A binder that covers a mixed protein surface must bury its nonpolar side chains while leaving the neighbouring charges with water or a suitable partner. The site considered here, on a tetratricopeptide repeat protein from Campylobacter, poses this problem: its largely helical surface sets methionine, leucine and aromatic residues among acidic and basic ones.

Target sequence: MDAKLYLNKAVMQLSRGLEEGGVQSLKDALKSDGDEASKVQASVILGEYFVMKGEFSQARRHLEAVAENASELEEEYDDLLNDEIYKADLLLDMIDRFGFLAK

The starting design is a helical minibinder of 80 residues: SKEAEEIIALVEELIVILENLDSKDQERARALIYLGKIAVQYIKELLEKPESEEKEAALAQAIKIGEELAQEIKELIAAS

In silico complex, binder last:
Amino acid sequence: MDAKLYLNKAVMQLSRGLEEGGVQSLKDALKSDGDEASKVQASVILGEYFVMKGEFSQARRHLEAVAENASELEEEYDDLLNDEIYKADLLLDMIDRFGFLAK
Amino acid sequence: SKEAEEIIALVEELIVILENLDSKDQERARALIYLGKIAVQYIKELLEKPESEEKEAALAQAIKIGEELAQEIKELIAAS
């Protein structure tokens, strides 16, 4: 369905402590058609979640999708996604700085 | 895991101080507050896991991260 509807559902589920449902709703948002801004927001929330769980490889995949497209997102959405881009950069720096990569 | 609980308490206290301070560098304060909250949640999630060698290793690393963030927050508070 609409990515924005899945995102709103996910935020509500997570605020109520329904982690499994919230994570699935975020994944559904990423699979859906439509609002790309909502998909960026979902990617950052998933990235945050995976950092908090210690799943750093998964976190990196979601966060890099946002950080690597920052210039295009800023052009297309102006300042709408600045917080998301900022958070993605911070979390990636934290992952890199503290050596969470396998090896 | 007394050390992990101590670093959680320390970082949480320092975040509160920083949130209520007119910081010299507001962008750095915002970054440290955000990362501190994330690190605290990671340590809390680790503490809930069953005891294992993997948990102990992850906790040791997470405590080190917490200590480094706490030091950076202390330095920003002192500079402000």
């Amino acid at each position: 369905m609409d990515a924005k509807l899945y995102l709103n559902k996910a935020v509500m589920q997570l605020s109520r402590g329904l982690e499994e449902g919230g994570v699935q709703s975020l994944k559904d948002a990423l699979k859906s058609d439509g609002d790309e801004a909502s998909k960026v927001q979902a990617s950052v929330i998933l990235g945050e979640y995976f950092v908090m769980k210690g799943e750093f490889s998964q976190a990196r995949r979601h966060l890099e999708a946002v950080a690597e497209n920052a210039s295009e997102l800023e052009e297309e959405y102006d300042d709408l996604l600045n917080d998301e881009i900022y958070k993605a950069d911070l979390l990636l720096d934290m992952i890199d700085r503290f050596g969470f990569l396998a090896k | 895991s007394k050390e992990a609980e101590e670093i959680i308490a320390l970082v949480e206290e320092l975040i509160v101080i920083l949130e209520n301070l007119d910081s010299k560098d507001q962008e750095r304060a915002r970054a440290l507050i955000y990362l501190g909250k994330i690190a605290v949640q990671y340590i809390k999630e680790l503490l809930e896991k069953p005891e294992s060698e993997e948990k102990e290793a992850a906790l040791a690393q997470a405590i080190k991260i917490g200590e480094e963030l706490a030091q950076e927050i202390k330095e920003l508070i002192a500079a402000s």

Every structure and every effect on binding described here is a computed estimate, plausible perhaps, but never measured. Each mutant is made from, and compared with, the best design so far, called the template. Replacements are always in the binder.

At the outset, binder helix 2 offers Y34, which hydrogen-bonds to target E48, and L35, which rests against target M94. On helix 3, Q61 meets target F100, I65 lies against target F98 and F100, and E72 forms a salt bridge with target R97.

The mutant Y42I/Q61S/E68M is a far poorer predicted binder than the start. In the template, Q61 lies against target F100, E68 grazes target F98, and Y42 has no persistent partner. The mutant cannot be placed reliably on the target. Serine may be too short to reach F100, but its effect cannot be separated from those of the other replacements.

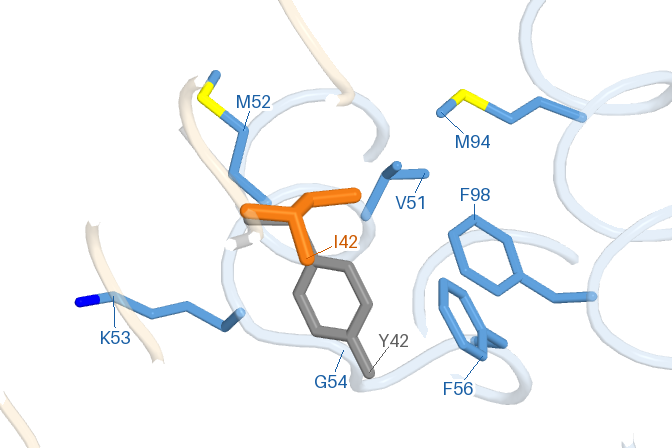
Y42I near target M52, F56 and F98, with the old side chain in gray, the new one in orange and target residues in blue. Each close-up shows one of several predicted models, with close polar atoms joined by dashes; a bond that most other predictions lack is treated as absent in the text.

A31Y/L35M/I65V gives a better predicted binder. Where A31 made no lasting contact, Y31 lies against target L90 and forms a backbone hydrogen bond with target Y86. M35 keeps target M94 and adds L90, while V65 keeps target F98 and exchanges F100 for R97. The unchanged binder residue I38 also gains target E48 and M52. Broader coverage by helix 2 probably helps, although no single replacement can take the credit. All three are carried forward in the new template.

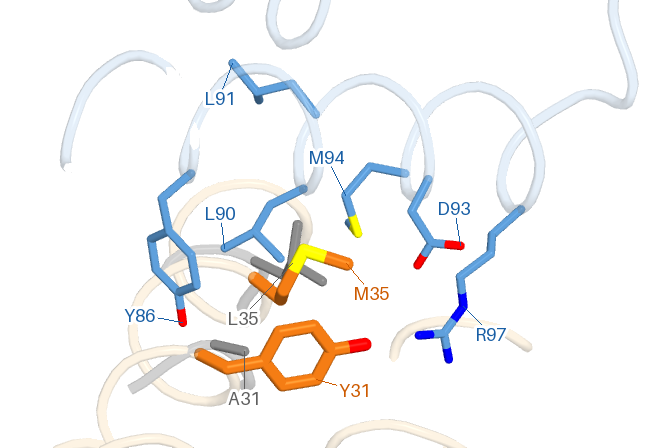
L35M and A31Y beside target Y86, L90 and M94.

With E45N, predicted binding is about the same. E45, on helix 2, leans against target K53 and forms a salt bridge with it, whereas N45 hydrogen-bonds to the backbone of target M52. One polar interaction apparently substitutes for another, suggesting that this charge pair is dispensable. The template keeps E45.

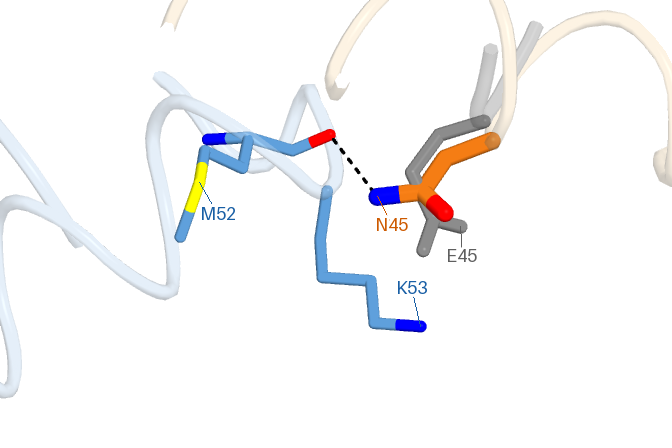
E45N with target M52 and K53.

Q41S/L69D/E72V makes a much poorer predicted binder. The template has Q41 against target M52, L69 at the fringe of target M94 and R97, and E72 paired with that arginine. No dependable complex emerges for the mutant. Losing the salt bridge could contribute, as could placing aspartate, a poor helix former, within helix 3.

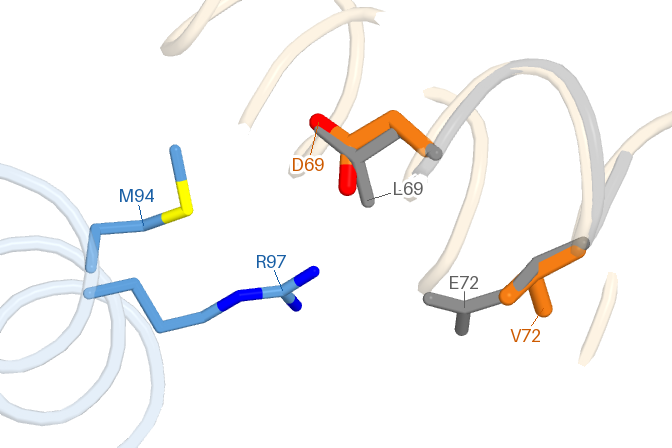
L69D and E72V overlaid on the template's pose, near target M94 and R97.

Y31F/A39L/Y42R is also a far poorer predicted binder. In the template, Y31 meets target Y86 and L90, A39 touches target F98, and Y42 now spreads across target M52, G54, F56 and F98. The mutant's placement is uncertain. It removes a hydroxyl, enlarges a small contact residue and puts a charge on a mostly nonpolar patch, and any of these might be costly.

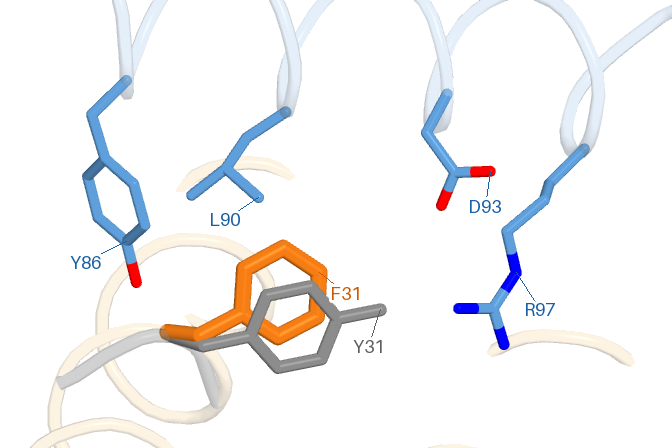
Y31F overlaid on the template's pose, beside target Y86 and L90.

Combining I38K/Y42L/E68L yields a much poorer predicted binder, and one that sits differently. I38 had covered target E48, M52, L91 and M94, but K38 meets target L101 instead. L42 only brushes target F100 and L101, and L68 trades a salt bridge to target R97 for a glancing contact with F98. The shift may reflect the cost of burying lysine where isoleucine fitted.

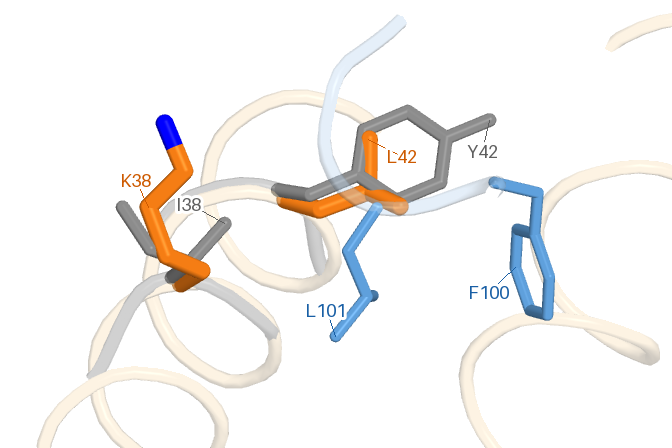
Y42L and I38K near target F100 and L101, with the old binder superimposed on the new pose.

A39E alone produces a far poorer predicted binder. The alanine methyl group on helix 2 sits against target F98, and with glutamate there the complex has no well-defined arrangement. A larger, charged group probably lacks both room and water beside the ring. A need for small size would also fit the earlier mutant containing A39L.

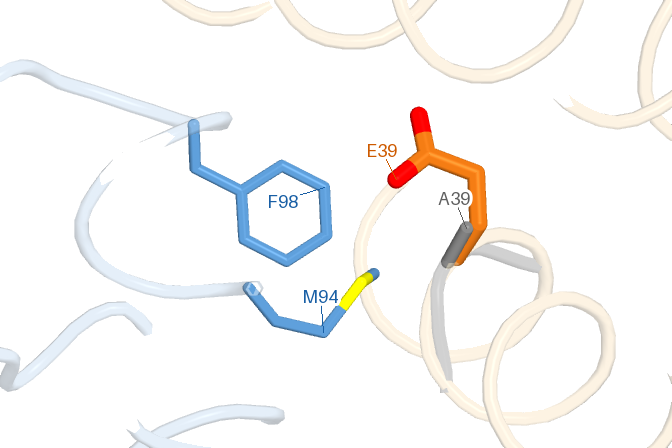
A39E overlaid on the template's pose, next to target M94 and F98.

The mutant Y34F/Y42V/V65R is a much poorer predicted binder. Y34 had hydrogen-bonded to target E48 while lying along K87, L90 and L91, and phenylalanine cannot make that bond. Valine shortens the reach of binder position 42, and arginine at 65 brings a positive charge to where valine touched target R97 and F98. Without a trustworthy pose, these remain possible causes.

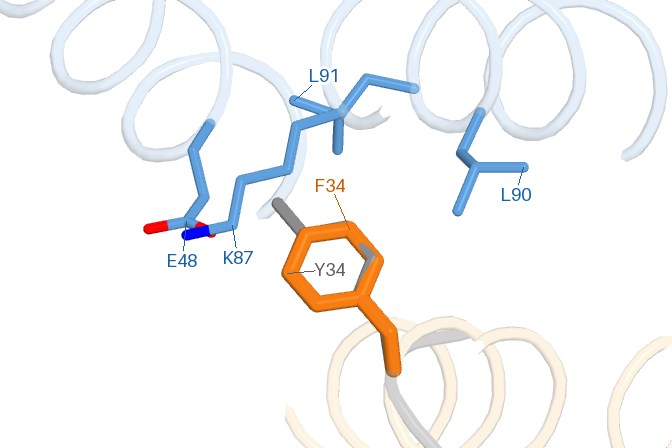
Y34F in the template's pose, among target E48, K87, L90 and L91.

Q61L, a single replacement on helix 3, gives a far poorer predicted binder. Glutamine rests against target F98 and F100 and hydrogen-bonds to the backbone of target R97. Leucine might seem to suit the aromatic neighbours, yet the mutant finds no reliable position. The likely inference is that the amide's hydrogen bond helps to locate this helix.

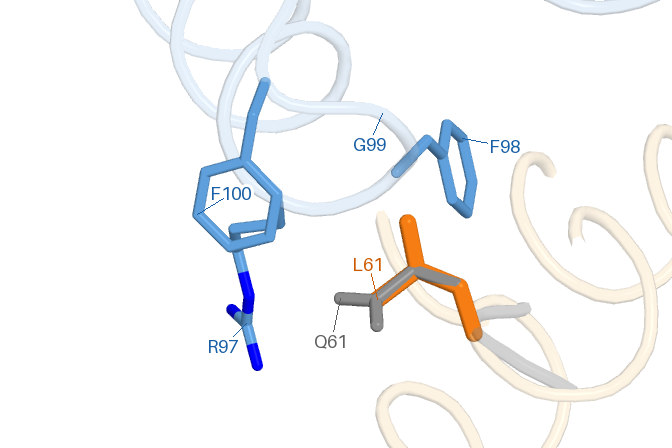
Q61L overlaid on the template's pose, by target R97, F98 and F100.

R30M/Y42R/V65A proves a much poorer predicted binder. M30 gives up the salt bridge to target D83 and the contact with Y86. R42 keeps target M52 and hydrogen-bonds to the backbone of M52 and K53, but loses G54, F56 and F98. A65 touches target F98 and F100 in place of R97 and F98, and binder M35 also reaches F98. The new contacts apparently cannot repay the lost charge pair and aromatic packing.

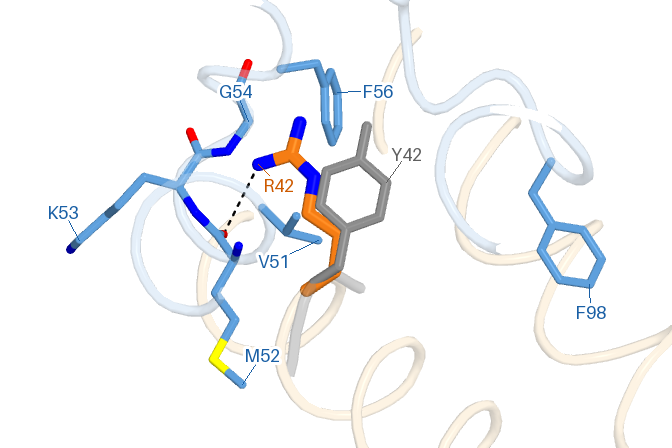
Y42R with target M52, K53, F56 and F98.

Y42V by itself is a far poorer predicted binder. Valine retains target M52 and F98 but no longer reaches G54 or F56. Elsewhere, binder A62 gains target F98 and binder I38 loses target E48. This isolates position 42 and suggests that nonpolar character is insufficient there, since the patch seems to need the breadth of a ring.

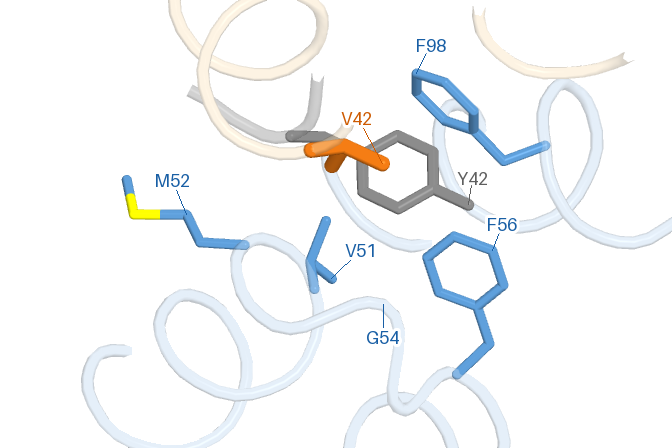
Y42V beside target M52, G54, F56 and F98.

With M35V/I38K/L69Y, the design becomes a much poorer predicted binder. In the template, M35 and I38 together cover target M52, L90, L91 and M94, while L69 only skims target M94 and R97. The mutant has no settled placement. Lysine at 38 is again a suspect, though the shorter residue at 35 and the bulkier one at 69 may share the blame.

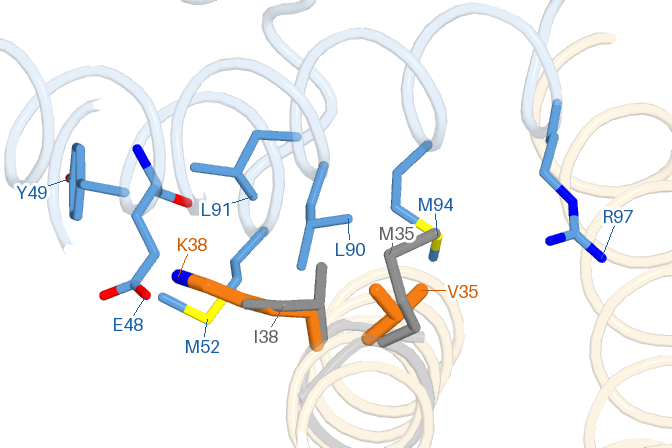
I38K and M35V in the template's pose, near target E48, M52, L90 and M94.

R30E/A39L/Q61H likewise gives a far poorer predicted binder, with no reliable pose. Glutamate reverses the charge that paired with target D83, and leucine may crowd target F98 where alanine fitted. Histidine is polar, but may not reproduce glutamine's hydrogen bond to the backbone of target R97. The separate costs are unknown.

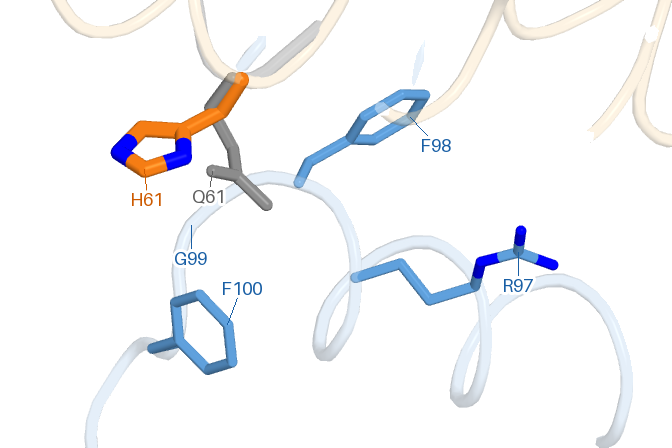
Q61H overlaid on the template's pose, with target R97, F98 and F100.

Y34R/E68I/L69I is a much poorer predicted binder and adopts another pose. R34 leaves the tyrosine's site at target E48, K87, L90 and L91, instead touching target M52 and hydrogen-bonding to its backbone. Both isoleucines meet target F98, whereas E68 had paired with target R97 and L69 had lain at the margin. The added nonpolar contact seems a poor exchange for the original fit.

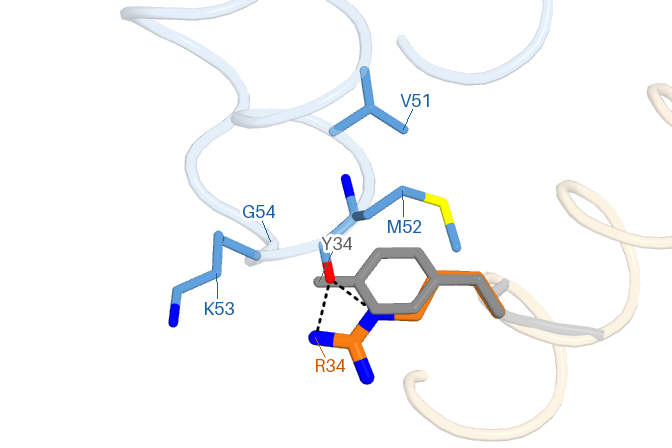
Y34R near target M52 and K53, with the old binder superimposed on the new pose.

E27F/Y42L/V65Q results in a far poorer predicted binder, whose contacts cannot be assigned with confidence. E27 had only grazed target Y86, but Y42 and V65 both lay against target F98. Losing the ring at 42 may be enough to explain the result, as Y42V suggests, and a polar glutamine at 65 could add to the cost.

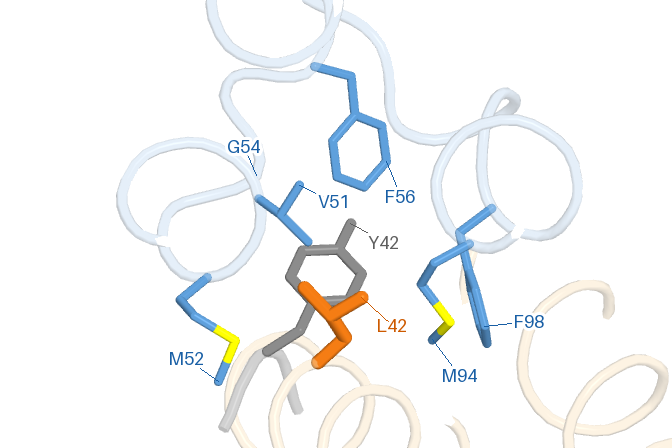
Y42L with target M52, F56 and F98.

The mutant M35F/I38T/Q41F is a much poorer predicted binder. F35 keeps target M94 but moves from L90 to R97. T38 retains only target M94, giving up E48, M52 and L91, while F41 meets target M52 as glutamine did. Although binder Y34 gains target M94, thinner packing at the centre of the interface is a plausible cause.

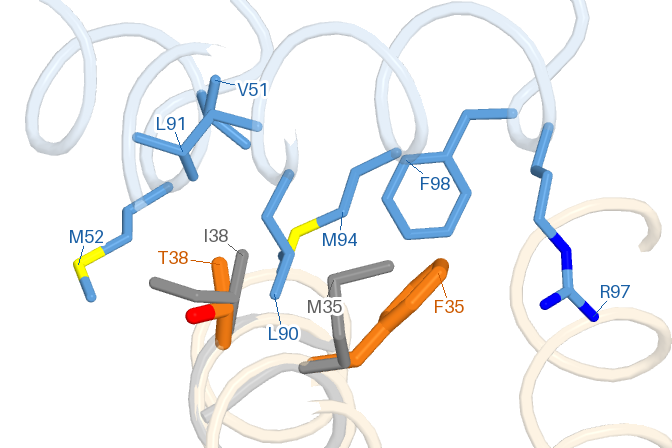
I38T and M35F among target M52, L90, M94 and R97.

M35K makes a better predicted binder. Lysine lies against target L90 and M94 as methionine did, presumably through its methylene groups, although its charge comes close to that of target R97. These local contacts do not explain the gain. It may arise elsewhere, since binder Y31 acquires a hydrogen bond to target D83 and binder A62 now meets target F98. K35 is carried forward in the new template.

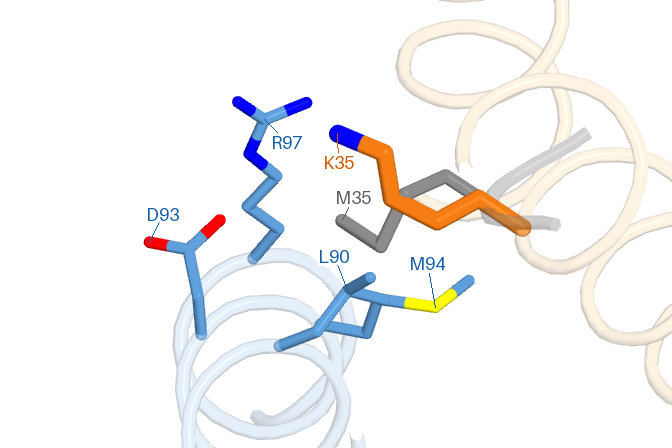
M35K beside target L90, D93, M94 and R97.

Against this template, Y31N/K35F/Q61H is a far poorer predicted binder and cannot be positioned with confidence. Asparagine lacks the reach with which Y31 spanned target D83, Y86 and L90. Phenylalanine puts a rigid ring where lysine lay along target L90 and M94, and histidine may disturb the bond to the backbone of target R97. No one cause can be singled out.

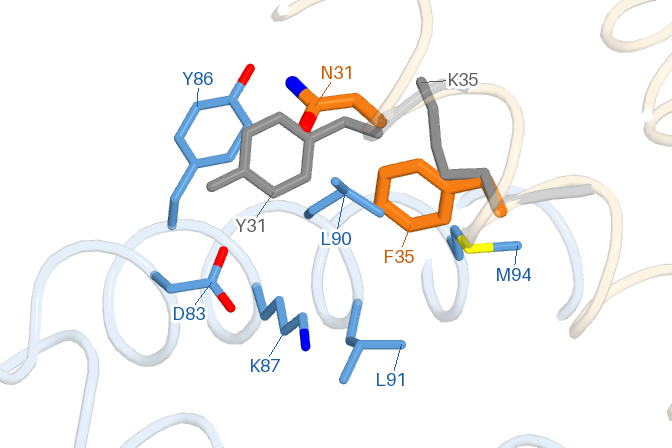
K35F and Y31N overlaid on the template's pose, near target D83, Y86, L90 and M94.

Q41Y leaves predicted binding essentially unchanged. Tyrosine preserves the contact with target M52 and adds a hydrogen bond to target E19, while binder Y31 gains target K87. Extra contacts need not bring a net benefit, perhaps because a peripheral hydrogen bond merely replaces one to water. The template keeps Q41.

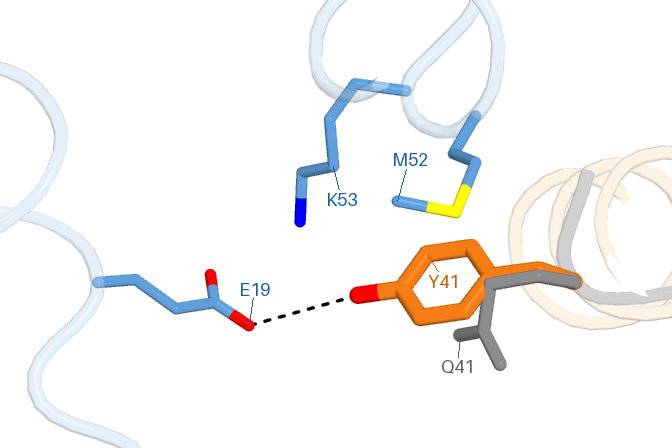
Q41Y with target E19, M52 and K53.

The best design of the series carries A31Y/L35K/I65V. It is a far better predicted binder than the start, and its interface is modelled with confidence.

Final sequence: SKEAEEIIALVEELIVILENLDSKDQERARYLIYKGKIAVQYIKELLEKPESEEKEAALAQAIKVGEELAQEIKELIAAS

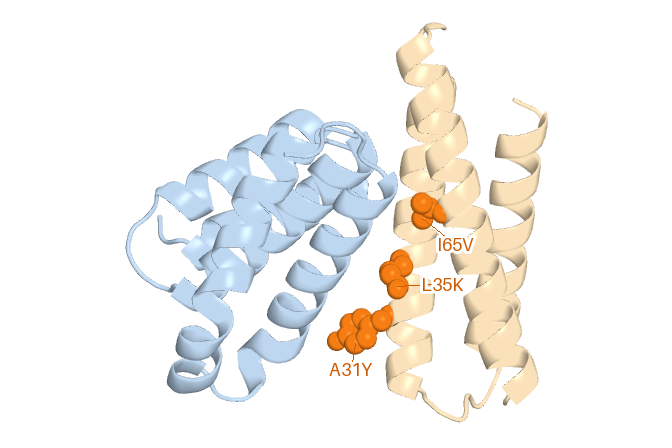
The whole final complex, with the target in pale blue, the binder in pale orange and the side chains that differ from the start as orange spheres.

The predictions favor a binder that covers the target's nonpolar surface, from M52 and F56 to L90, M94 and F98, with side chains of closely matched size. Single replacements give the clearest guidance: a broad tyrosine ring at binder position 42, a small alanine at 39 against target F98, and a glutamine at 61 that can hydrogen-bond to the backbone of target R97. At position 35, a long, flexible chain suits target L90 and M94, with lysine preferred to methionine.

Evidence from combined replacements is less direct. It supports tyrosines at binder positions 31 and 34, which join packing with hydrogen bonds to target D83 and E48 respectively. It also supports isoleucine at 38 over target M52 and M94, valine at 65 against target R97 and F98, and arginine at 30 opposite target D83. Binder positions 41 and 45 allow some latitude, accepting tyrosine and asparagine respectively with little predicted effect.

The changes most clearly disfavored are glutamate at binder position 39, a small valine at 42 and leucine in place of the amide at 61. Charged or polar replacements at 38, and arginine at 34, 42 or 65, appear only in much poorer predicted binders and are probably best avoided too.